Researcher: The target is a glutaredoxin from Gammaproteobacteria: MTFMKRVVLYSMSHCPHCDAAKKYLSQQNIQFRLVNVKTAAGQKEFSKSGYRGVPILKVGDQFINGFSIKEFNKLYQL

The starting binder is a nanobody, numbered sequentially along its chain: QVQLVETGGGLVQPGGSLKLSCAASGSTSSILLMGWYRQAPGKQRELVATMFSLGGIYSEDSVKGRFTISRDNAKNTVYLQMNSLKPEDTAVYYCNASVDGRPMEDYWGQGTQVTVSS

Backbone model:
């Protein structure tokens, strides 16, 4: 089974934790969609999460508040 | 610097309605989002609703369908229409703005009292 969960990273500029998330995902060769919450489309999508700050990761249908390698790996490996 | 002024609070009977306003002034071009929080006596402040500067909105489940956040772009003002008010909605309602910066900074109004009582 080669099913991979979809990953979305909600981010903005000048966000060290967002940069750390991007770096980890890229280093692990994990494809993800980057959403800039300072754009109209990004805000419309991001607002549905109920979170007000970044980074936020969406893994499949679940959200992670902030970036934690442990929490991400737990969800992504399901 | 951003200043926030809330208006529209008051005393209302259960089932009634109020409309809160929050006018932002000062360096408003950097505001990323505005929203409403509330704090009842003896409780922690809780988020009620959020309006992002480019149109995203969020409302907490406890108020969804009863409270509606909206805005007037020309006046840098957000509103909270509060319908079907219940005694548990009694709180001081605070306007908040998060301003894009390094770091992001939050600004708060002084609050407006909403009391829902017979």
């Amino acid at each position: 089974m080669t099913f991979m969960k979809r990953v979305v990273l909600y981010s903005m500029s000048h966000c060290p934790h967002c940069d750390a998330a991007k770096k980890y995902l890229s280093q692990q060769n994990i494809q993800f969609r980057l959403v800039n919450v300072k754009t109209a489309a990004g805000q419309k999508e991001f607002s549905k999460s109920g979170y007000r700050g970044v980074p936020i990761l969406k893994v499949g249908d679940q959200f992670i508040n902030g970036f934690s390698i442990k929490e991400f790996n737990k969800l992504y490996q399901l | 610097q951003v200043q926030l002024v809330e208006t529209g609070g008051g005393l209302v009977q259960p089932g009634g309605s109020l409309k809160l306003s929050c006018a932002a002034s000062g360096s408003t071009s950097s505001i990323l989002l505005m929203g409403w929080y509330r704090q009842a006596p003896g409780k922690q402040r809780e988020l009620v609703a959020t309006m992002f500067s480019l149109g995203g909105i969020y409302s907490e489940d406890s108020v969804k369908g009863r409270f509606t956040i909206s805005r007037d772009n020309a006046k840098n003002t957000v509103y909270l229409q509060m319908n079907s008010l219940k005694p548990e909605d009694t709180a001081v309602y605070y306007c908040n703005a998060s301003v894009d910066g390094r770091p992001m900074e939050d600004y708060w109004g002084q609050g407006t009292q909403v009391t829902v009582s017979s």

Where does it sit?

Modeller: On a patch of loops and helices. Binder CDR2 covers the target's T39 to G50, CDR1 meets its K38 and R52, and CDR3 reaches its M12, H14, K38 and R52. All structures and outcomes here are computed, not measured.

Researcher: Would S98T/R102L count as affinity maturation?

Modeller: No, predicted affinity falls. Binder S98 only grazes target R52, while R102 packs against target H14 and hydrogen-bonds to it. A leucine side chain cannot make that bond, which may matter, but the variant has no reliable placement to inspect.

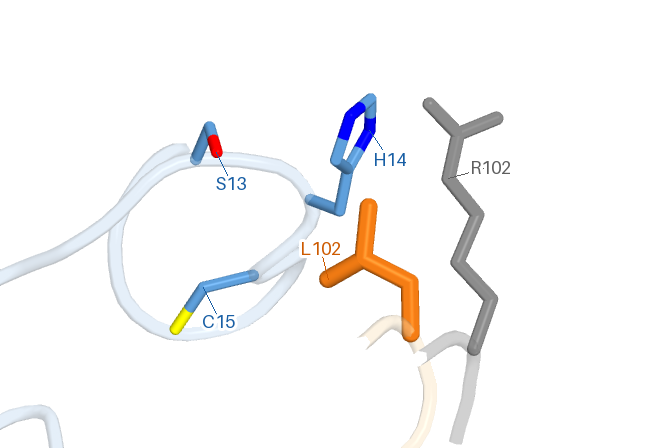
R102L near target H14, overlaid on the earlier pose, with the old side chain gray, the new one orange and target residues blue. In every panel, a dashed line is a polar contact in that particular model; the text follows the consensus of the predictions, so the two can differ.

Researcher: After S53D/G56Y/R102W, does the binder attach better?

Modeller: No, it is predicted to attach less well. In CDR2, S53 hydrogen-bonds to target Q43, and G56 skims the same helix. A charged aspartate could disturb that bonding, but with two large rings also arriving and no dependable pose, the cause stays open.

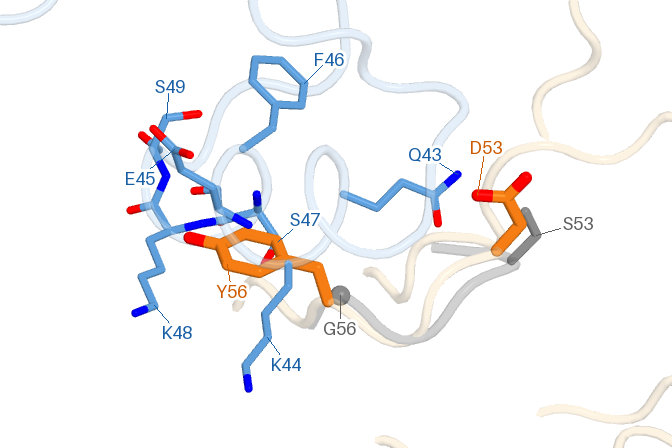
G56Y and S53D along target Q43 to S49, overlaid on the earlier pose.

Researcher: Suppose G55A/Y58N/M104F were introduced. What would happen?

Modeller: Binding would probably weaken, and the docking becomes uncertain. Binder G55 brushes target Q43, Y58 lies against target G50, and M104 against target M12. Asparagine offers less packing surface than tyrosine, and phenylalanine is stiffer than methionine, so either might fit poorly.

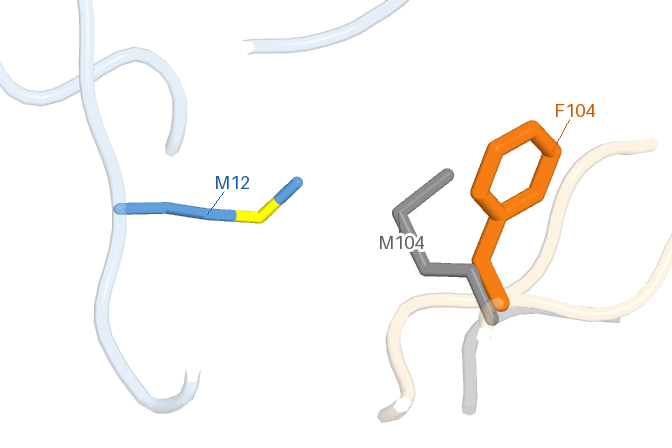
M104F beside target M12, overlaid on the earlier pose.

Researcher: How would L54N/R102H fare against the running best?

Modeller: Likely worse. Binder L54 rests on target T39, A40 and Q43, a surface that polar asparagine may suit less. Histidine also shortens the side chain reaching from CDR3 to target H14. No convincing pose emerges to distinguish these effects.

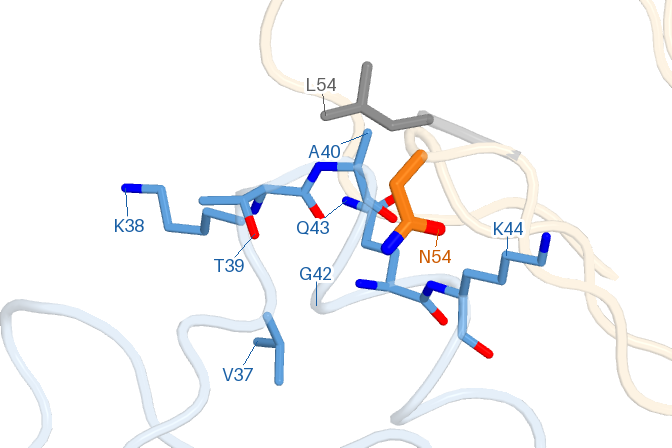
L54N near target T39, A40 and Q43, overlaid on the earlier pose.

Researcher: Before I order F52H/N96D/M104F, does it hurt binding?

Modeller: Yes, predicted binding suffers. Binder F52 packs against target Q43, F46 and S47, and histidine is smaller and more polar. Aspartate at binder 96 might seem a natural partner for target R52, which N96 hydrogen-bonds to, but this combination, which again replaces M104, yields no trustworthy complex.

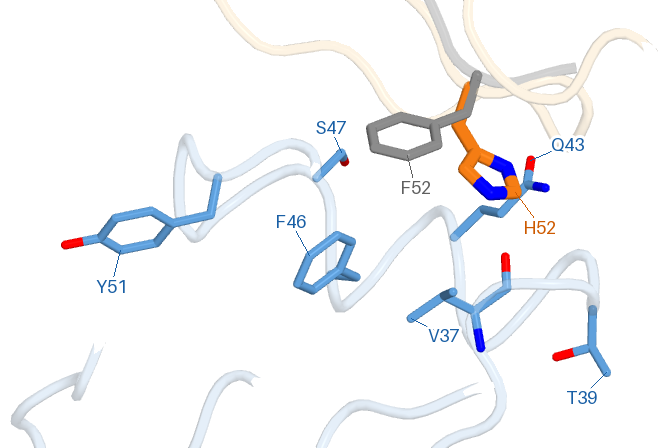
F52H near target Q43, F46 and S47, overlaid on the earlier pose.

Researcher: Is T50Y/Y58N/M104Y an affinity-maturing change?

Modeller: No, it erodes modelled affinity and leaves the placement unresolved. Binder T50 sits at the edge of target R52, where tyrosine might crowd. The variant also gives up the binder's ring against target G50 and its flexible methionine against target M12.

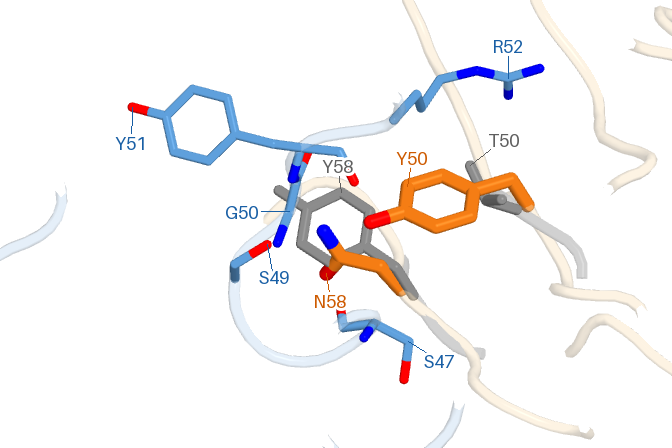
Y58N and T50Y near target G50 and R52, overlaid on the earlier pose.

Researcher: Does T50D/F52R make the binder attach better?

Modeller: No, predicted attachment is weaker. Aspartate could pair with target R52, but arginine replaces the binder's ring against target F46 and brings positive charge to an already basic patch. That is a plausible cost, though there is no firm pose to confirm it.

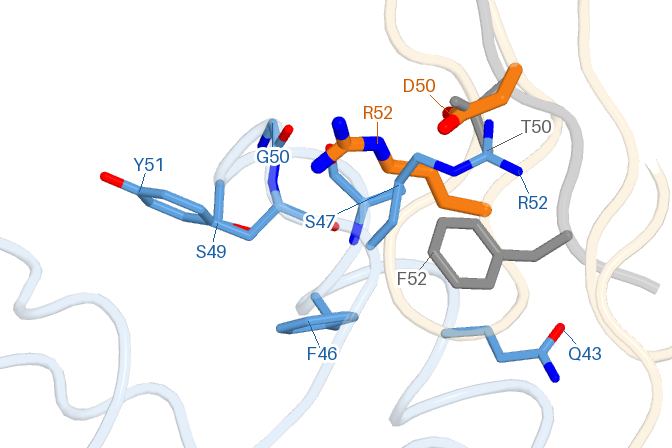
F52R and T50D near target F46 and R52, overlaid on the earlier pose.

Researcher: What would L32F/G56Y/Y58W do to binding?

Modeller: It would likely improve greatly. In CDR1, L32 meets only target K38, whereas F32 also reaches M12 and V37. Binder Y56 packs along target Q43 and K44, which glycine hardly reached, and W58 keeps the contact with target G50. Binder L54 loses target T39, and I57 loses its backbone hydrogen bond to target S47. The added aromatic packing presumably outweighs those losses, though no substitution can be credited alone. All three carry forward as the running best.

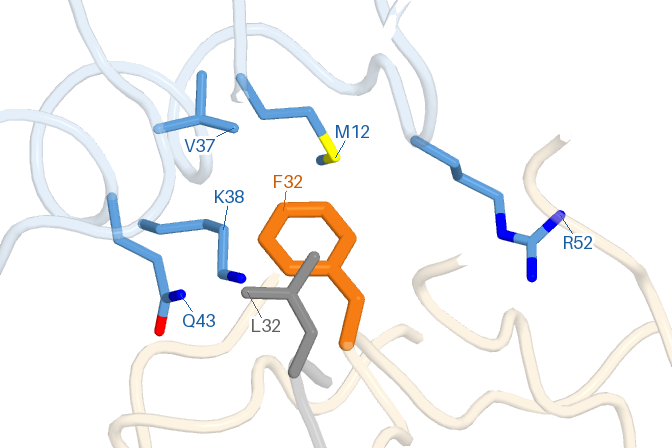
L32F beside target M12, V37 and K38.

Researcher: Were that binder to carry T50D/R102W, how would it fare?

Modeller: Likely better. Where T50 only grazed target R52, D50 packs against it and forms a salt bridge. Binder W102 gives up arginine's contacts with target H14 and lies against C15, P16 and H17, a surface suited to a broad ring. Binder F32 also gains target F46. Both substitutions appeared earlier in losing combinations, so a failed trial need not condemn each member. Both join the running best.

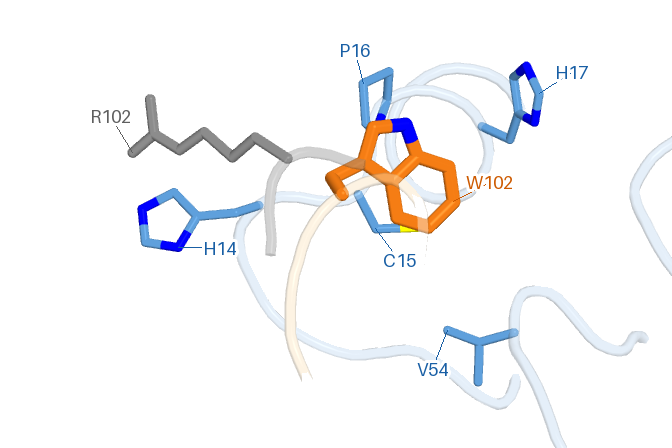
R102W beside target H14, C15, P16 and H17.

Researcher: Does M34Q/D50T hurt binding?

Modeller: Yes, badly, by prediction. Restoring threonine removes the salt bridge and leaves only a glancing contact with target R52. Binder M34 brushes that arginine too, while Q34 has no lasting target contact. The lost charge pair is the likely explanation, although glutamine could also unsettle the nanobody's fold.

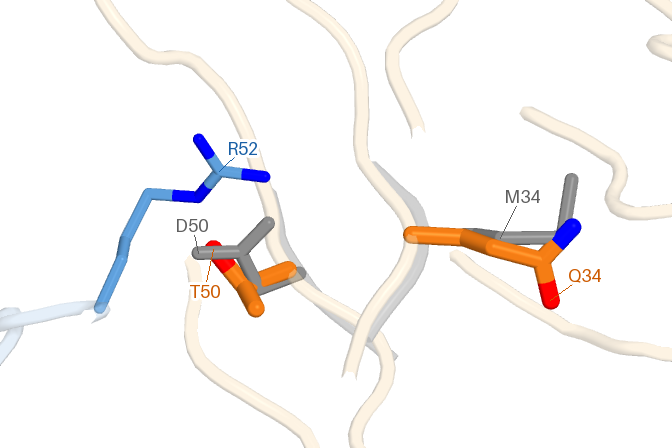
D50T and M34Q around target R52.

Researcher: Would Y56E/N96R mature affinity?

Modeller: No, computed affinity drops sharply, with no credible pose. Glutamate might pair with target K44, but it sacrifices the ring lying along target Q43 and K44. Arginine at binder 96 replaces a hydrogen-bond partner of target R52 with a like charge, which could repel it.

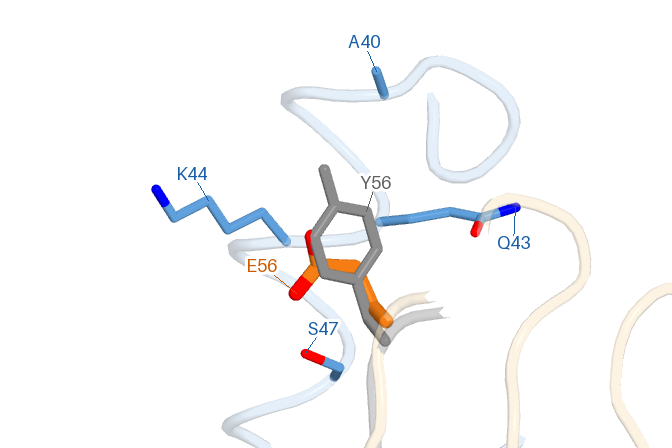
Y56E near target Q43 and K44.

Researcher: With L33I/L54V/D100P, does it attach better?

Modeller: No, it is expected to attach far less well. Proline removes binder D100's salt bridge to target K38 and constrains CDR3. The two leucines, against target R52 and against target A40 and Q43, become residues that branch nearer the backbone. Any of these could explain why no clear docking remains.

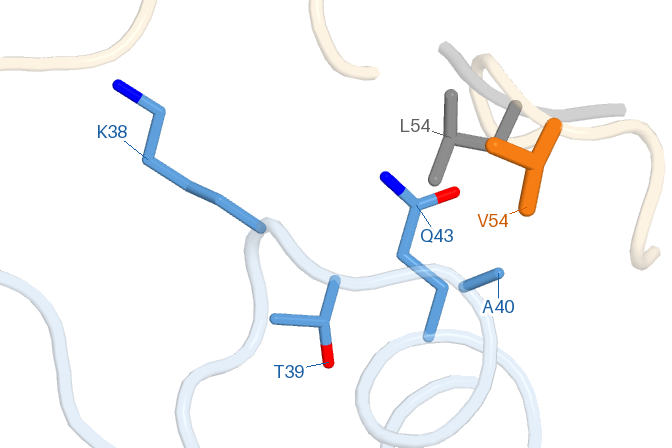
L54V near target A40 and Q43.

Researcher: Suppose we introduce L33F/F52W. What happens?

Modeller: Binding would probably weaken a great deal. Binder F33 still packs on target R52, and W52 keeps the old ring's contacts while reaching that arginine too. But framework Y37 loses its hydrogen bond and packing with target R52, and binder F32 trades target F46 for Q43. Despite gains at target K38 and H14, the bigger rings seem to disrupt the arrangement around the arginine.

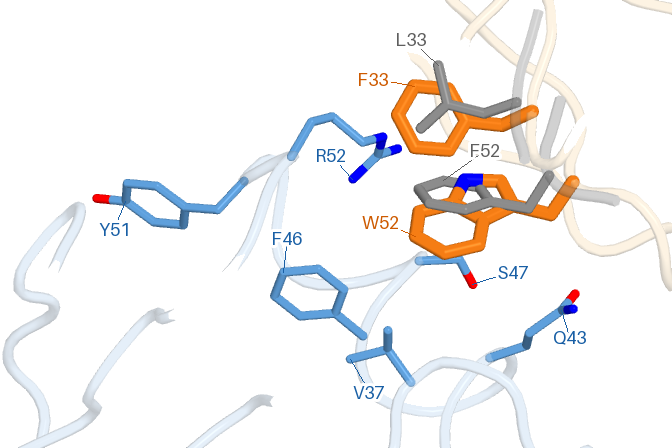
F52W and L33F near target F46 and R52.

Researcher: How would F52N/W58T/S98Q compare with the running best?

Modeller: Likely far worse, with no settled pose. Small polar residues replace the binder's ring against target F46 and the one now covering target K48 and G50, probably stripping much of CDR2's packing. Binder S98 hydrogen-bonds to target R52 in the running best, and glutamine may be too long to copy it.

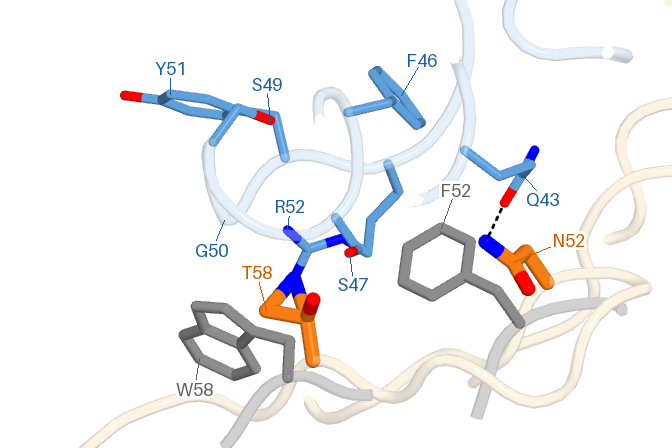
F52N and W58T near target F46, S47 and G50.

Researcher: Is F32W/L33E/W58G harmful to binding?

Modeller: Yes, predicted binding suffers severely. Tryptophan may overfill the space binder F32 occupies among target M12, V37, K38 and F46. Glutamate offers target R52 a charge in place of leucine's packing, and glycine removes the side chain at binder 58. The complex is too uncertain to apportion blame.

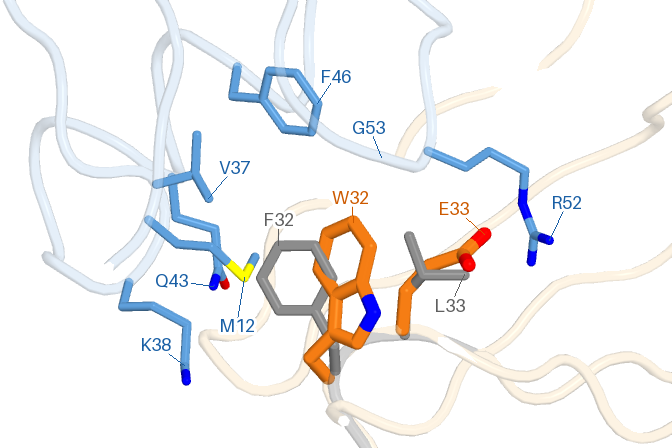
F32W and L33E near target M12, K38 and R52, overlaid on the earlier pose.

Researcher: Would L54Y/N96K be affinity-maturing?

Modeller: No, modelled affinity falls steeply. Binder Y54 keeps leucine's contacts and adds target T39, but K96 loses the hydrogen bond to target R52, as does binder Y37. Binder F32 slips off target V37 and F46. New packing on target R52, K38 and H14 does not compensate. As with N96R, positive charge beside the target's arginine is a reasonable suspect.

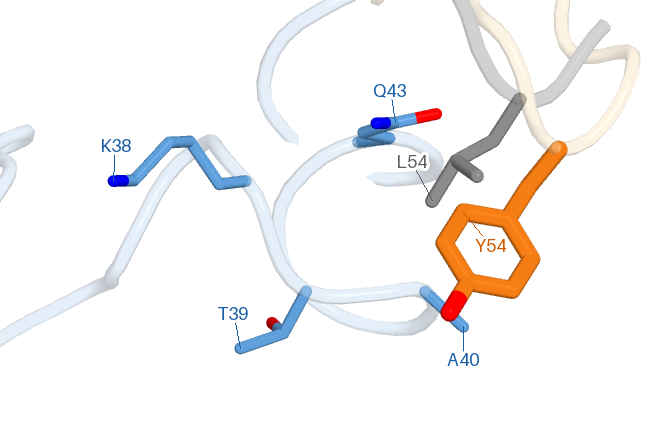
L54Y beside target T39, A40 and Q43.

Researcher: After F32L/F52Y, is attachment any better?

Modeller: No, it is predicted to be much poorer, and the pose is unreliable. Leucine at binder 32 reached only target K38 in the starting design, so reverting probably forfeits the wider packing. Tyrosine adds a hydroxyl near target F46, where it may lack room or a partner.

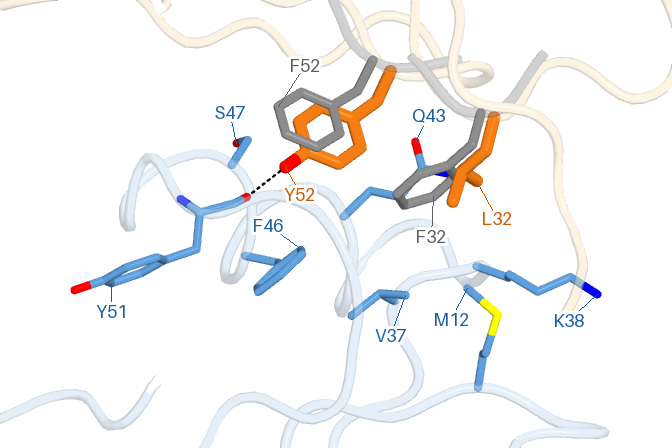
F52Y and F32L near target M12, K38 and F46.

Researcher: What would F52P/G55I do?

Modeller: It would probably weaken binding greatly. Proline removes the binder's ring from target Q43, F46 and S47, while isoleucine replaces a flexible glycine beside target Q43. Both restrict the backbone and could reshape CDR2, though no well-defined complex shows this.

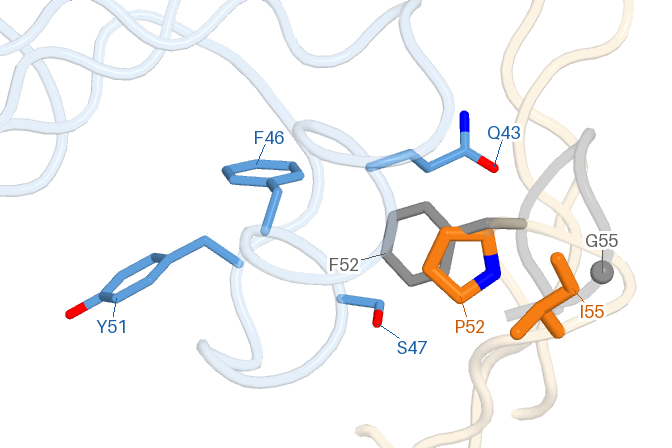
F52P and G55I near target Q43, F46 and S47, overlaid on the earlier pose.

Researcher: How would the binder fare with L33D/G35W?

Modeller: Likely far worse than the running best. Aspartate gives up binder L33's packing on target R52, and tryptophan puts great bulk where G35 just skirts that residue. No dependable placement results, and crowding may defeat any charge attraction.

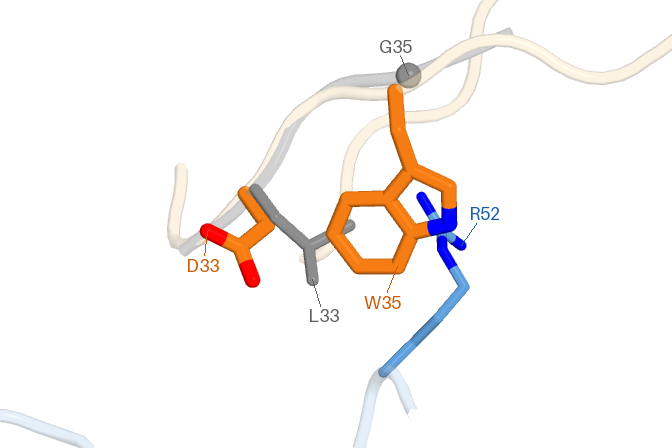
G35W and L33D around target R52, overlaid on the earlier pose.

Researcher: Which design is best overall?

Modeller: The one carrying L32F/T50D/G56Y/Y58W/R102W. It is predicted to bind far better than the start, with moderate confidence in its interface.

Its sequence is: QVQLVETGGGLVQPGGSLKLSCAASGSTSSIFLMGWYRQAPGKQRELVADMFSLGYIWSEDSVKGRFTISRDNAKNTVYLQMNSLKPEDTAVYYCNASVDGWPMEDYWGQGTQVTVSS

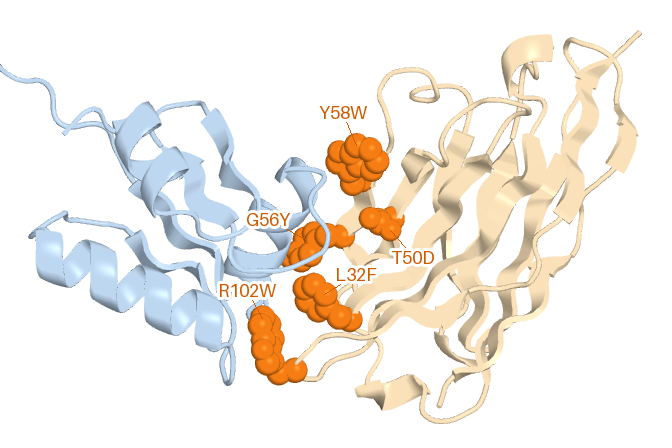
The final complex, with the target pale blue, the binder pale orange and side chains that differ from the start as orange spheres.

Researcher: What does this target want from a binder?

Modeller: The predictions favor a close-fitting surround for target R52: an acid at binder 50, hydrogen bonds from Y37, N96 and S98, and packing from L33 and L47. Binder D100 supplies another acid for target K38.

Elsewhere they favor aromatic packing: binder F32 against target M12, V37, K38 and F46, F52 against the Q43 to S47 helix, Y56 along Q43 and K44, W58 over K48 and G50, and W102 on C15 to H17. Binder S53 and the L54 backbone hydrogen-bond to target Q43, and M104 covers target M12.

They argue against positive charge at binder 96, extra bulk around target R52, and shrinking the aromatic side chains. Every variant replacing binder F52 or L33 fares worse, even with a similar residue. Since substitutions always come in groups, these preferences remain inferences about each position.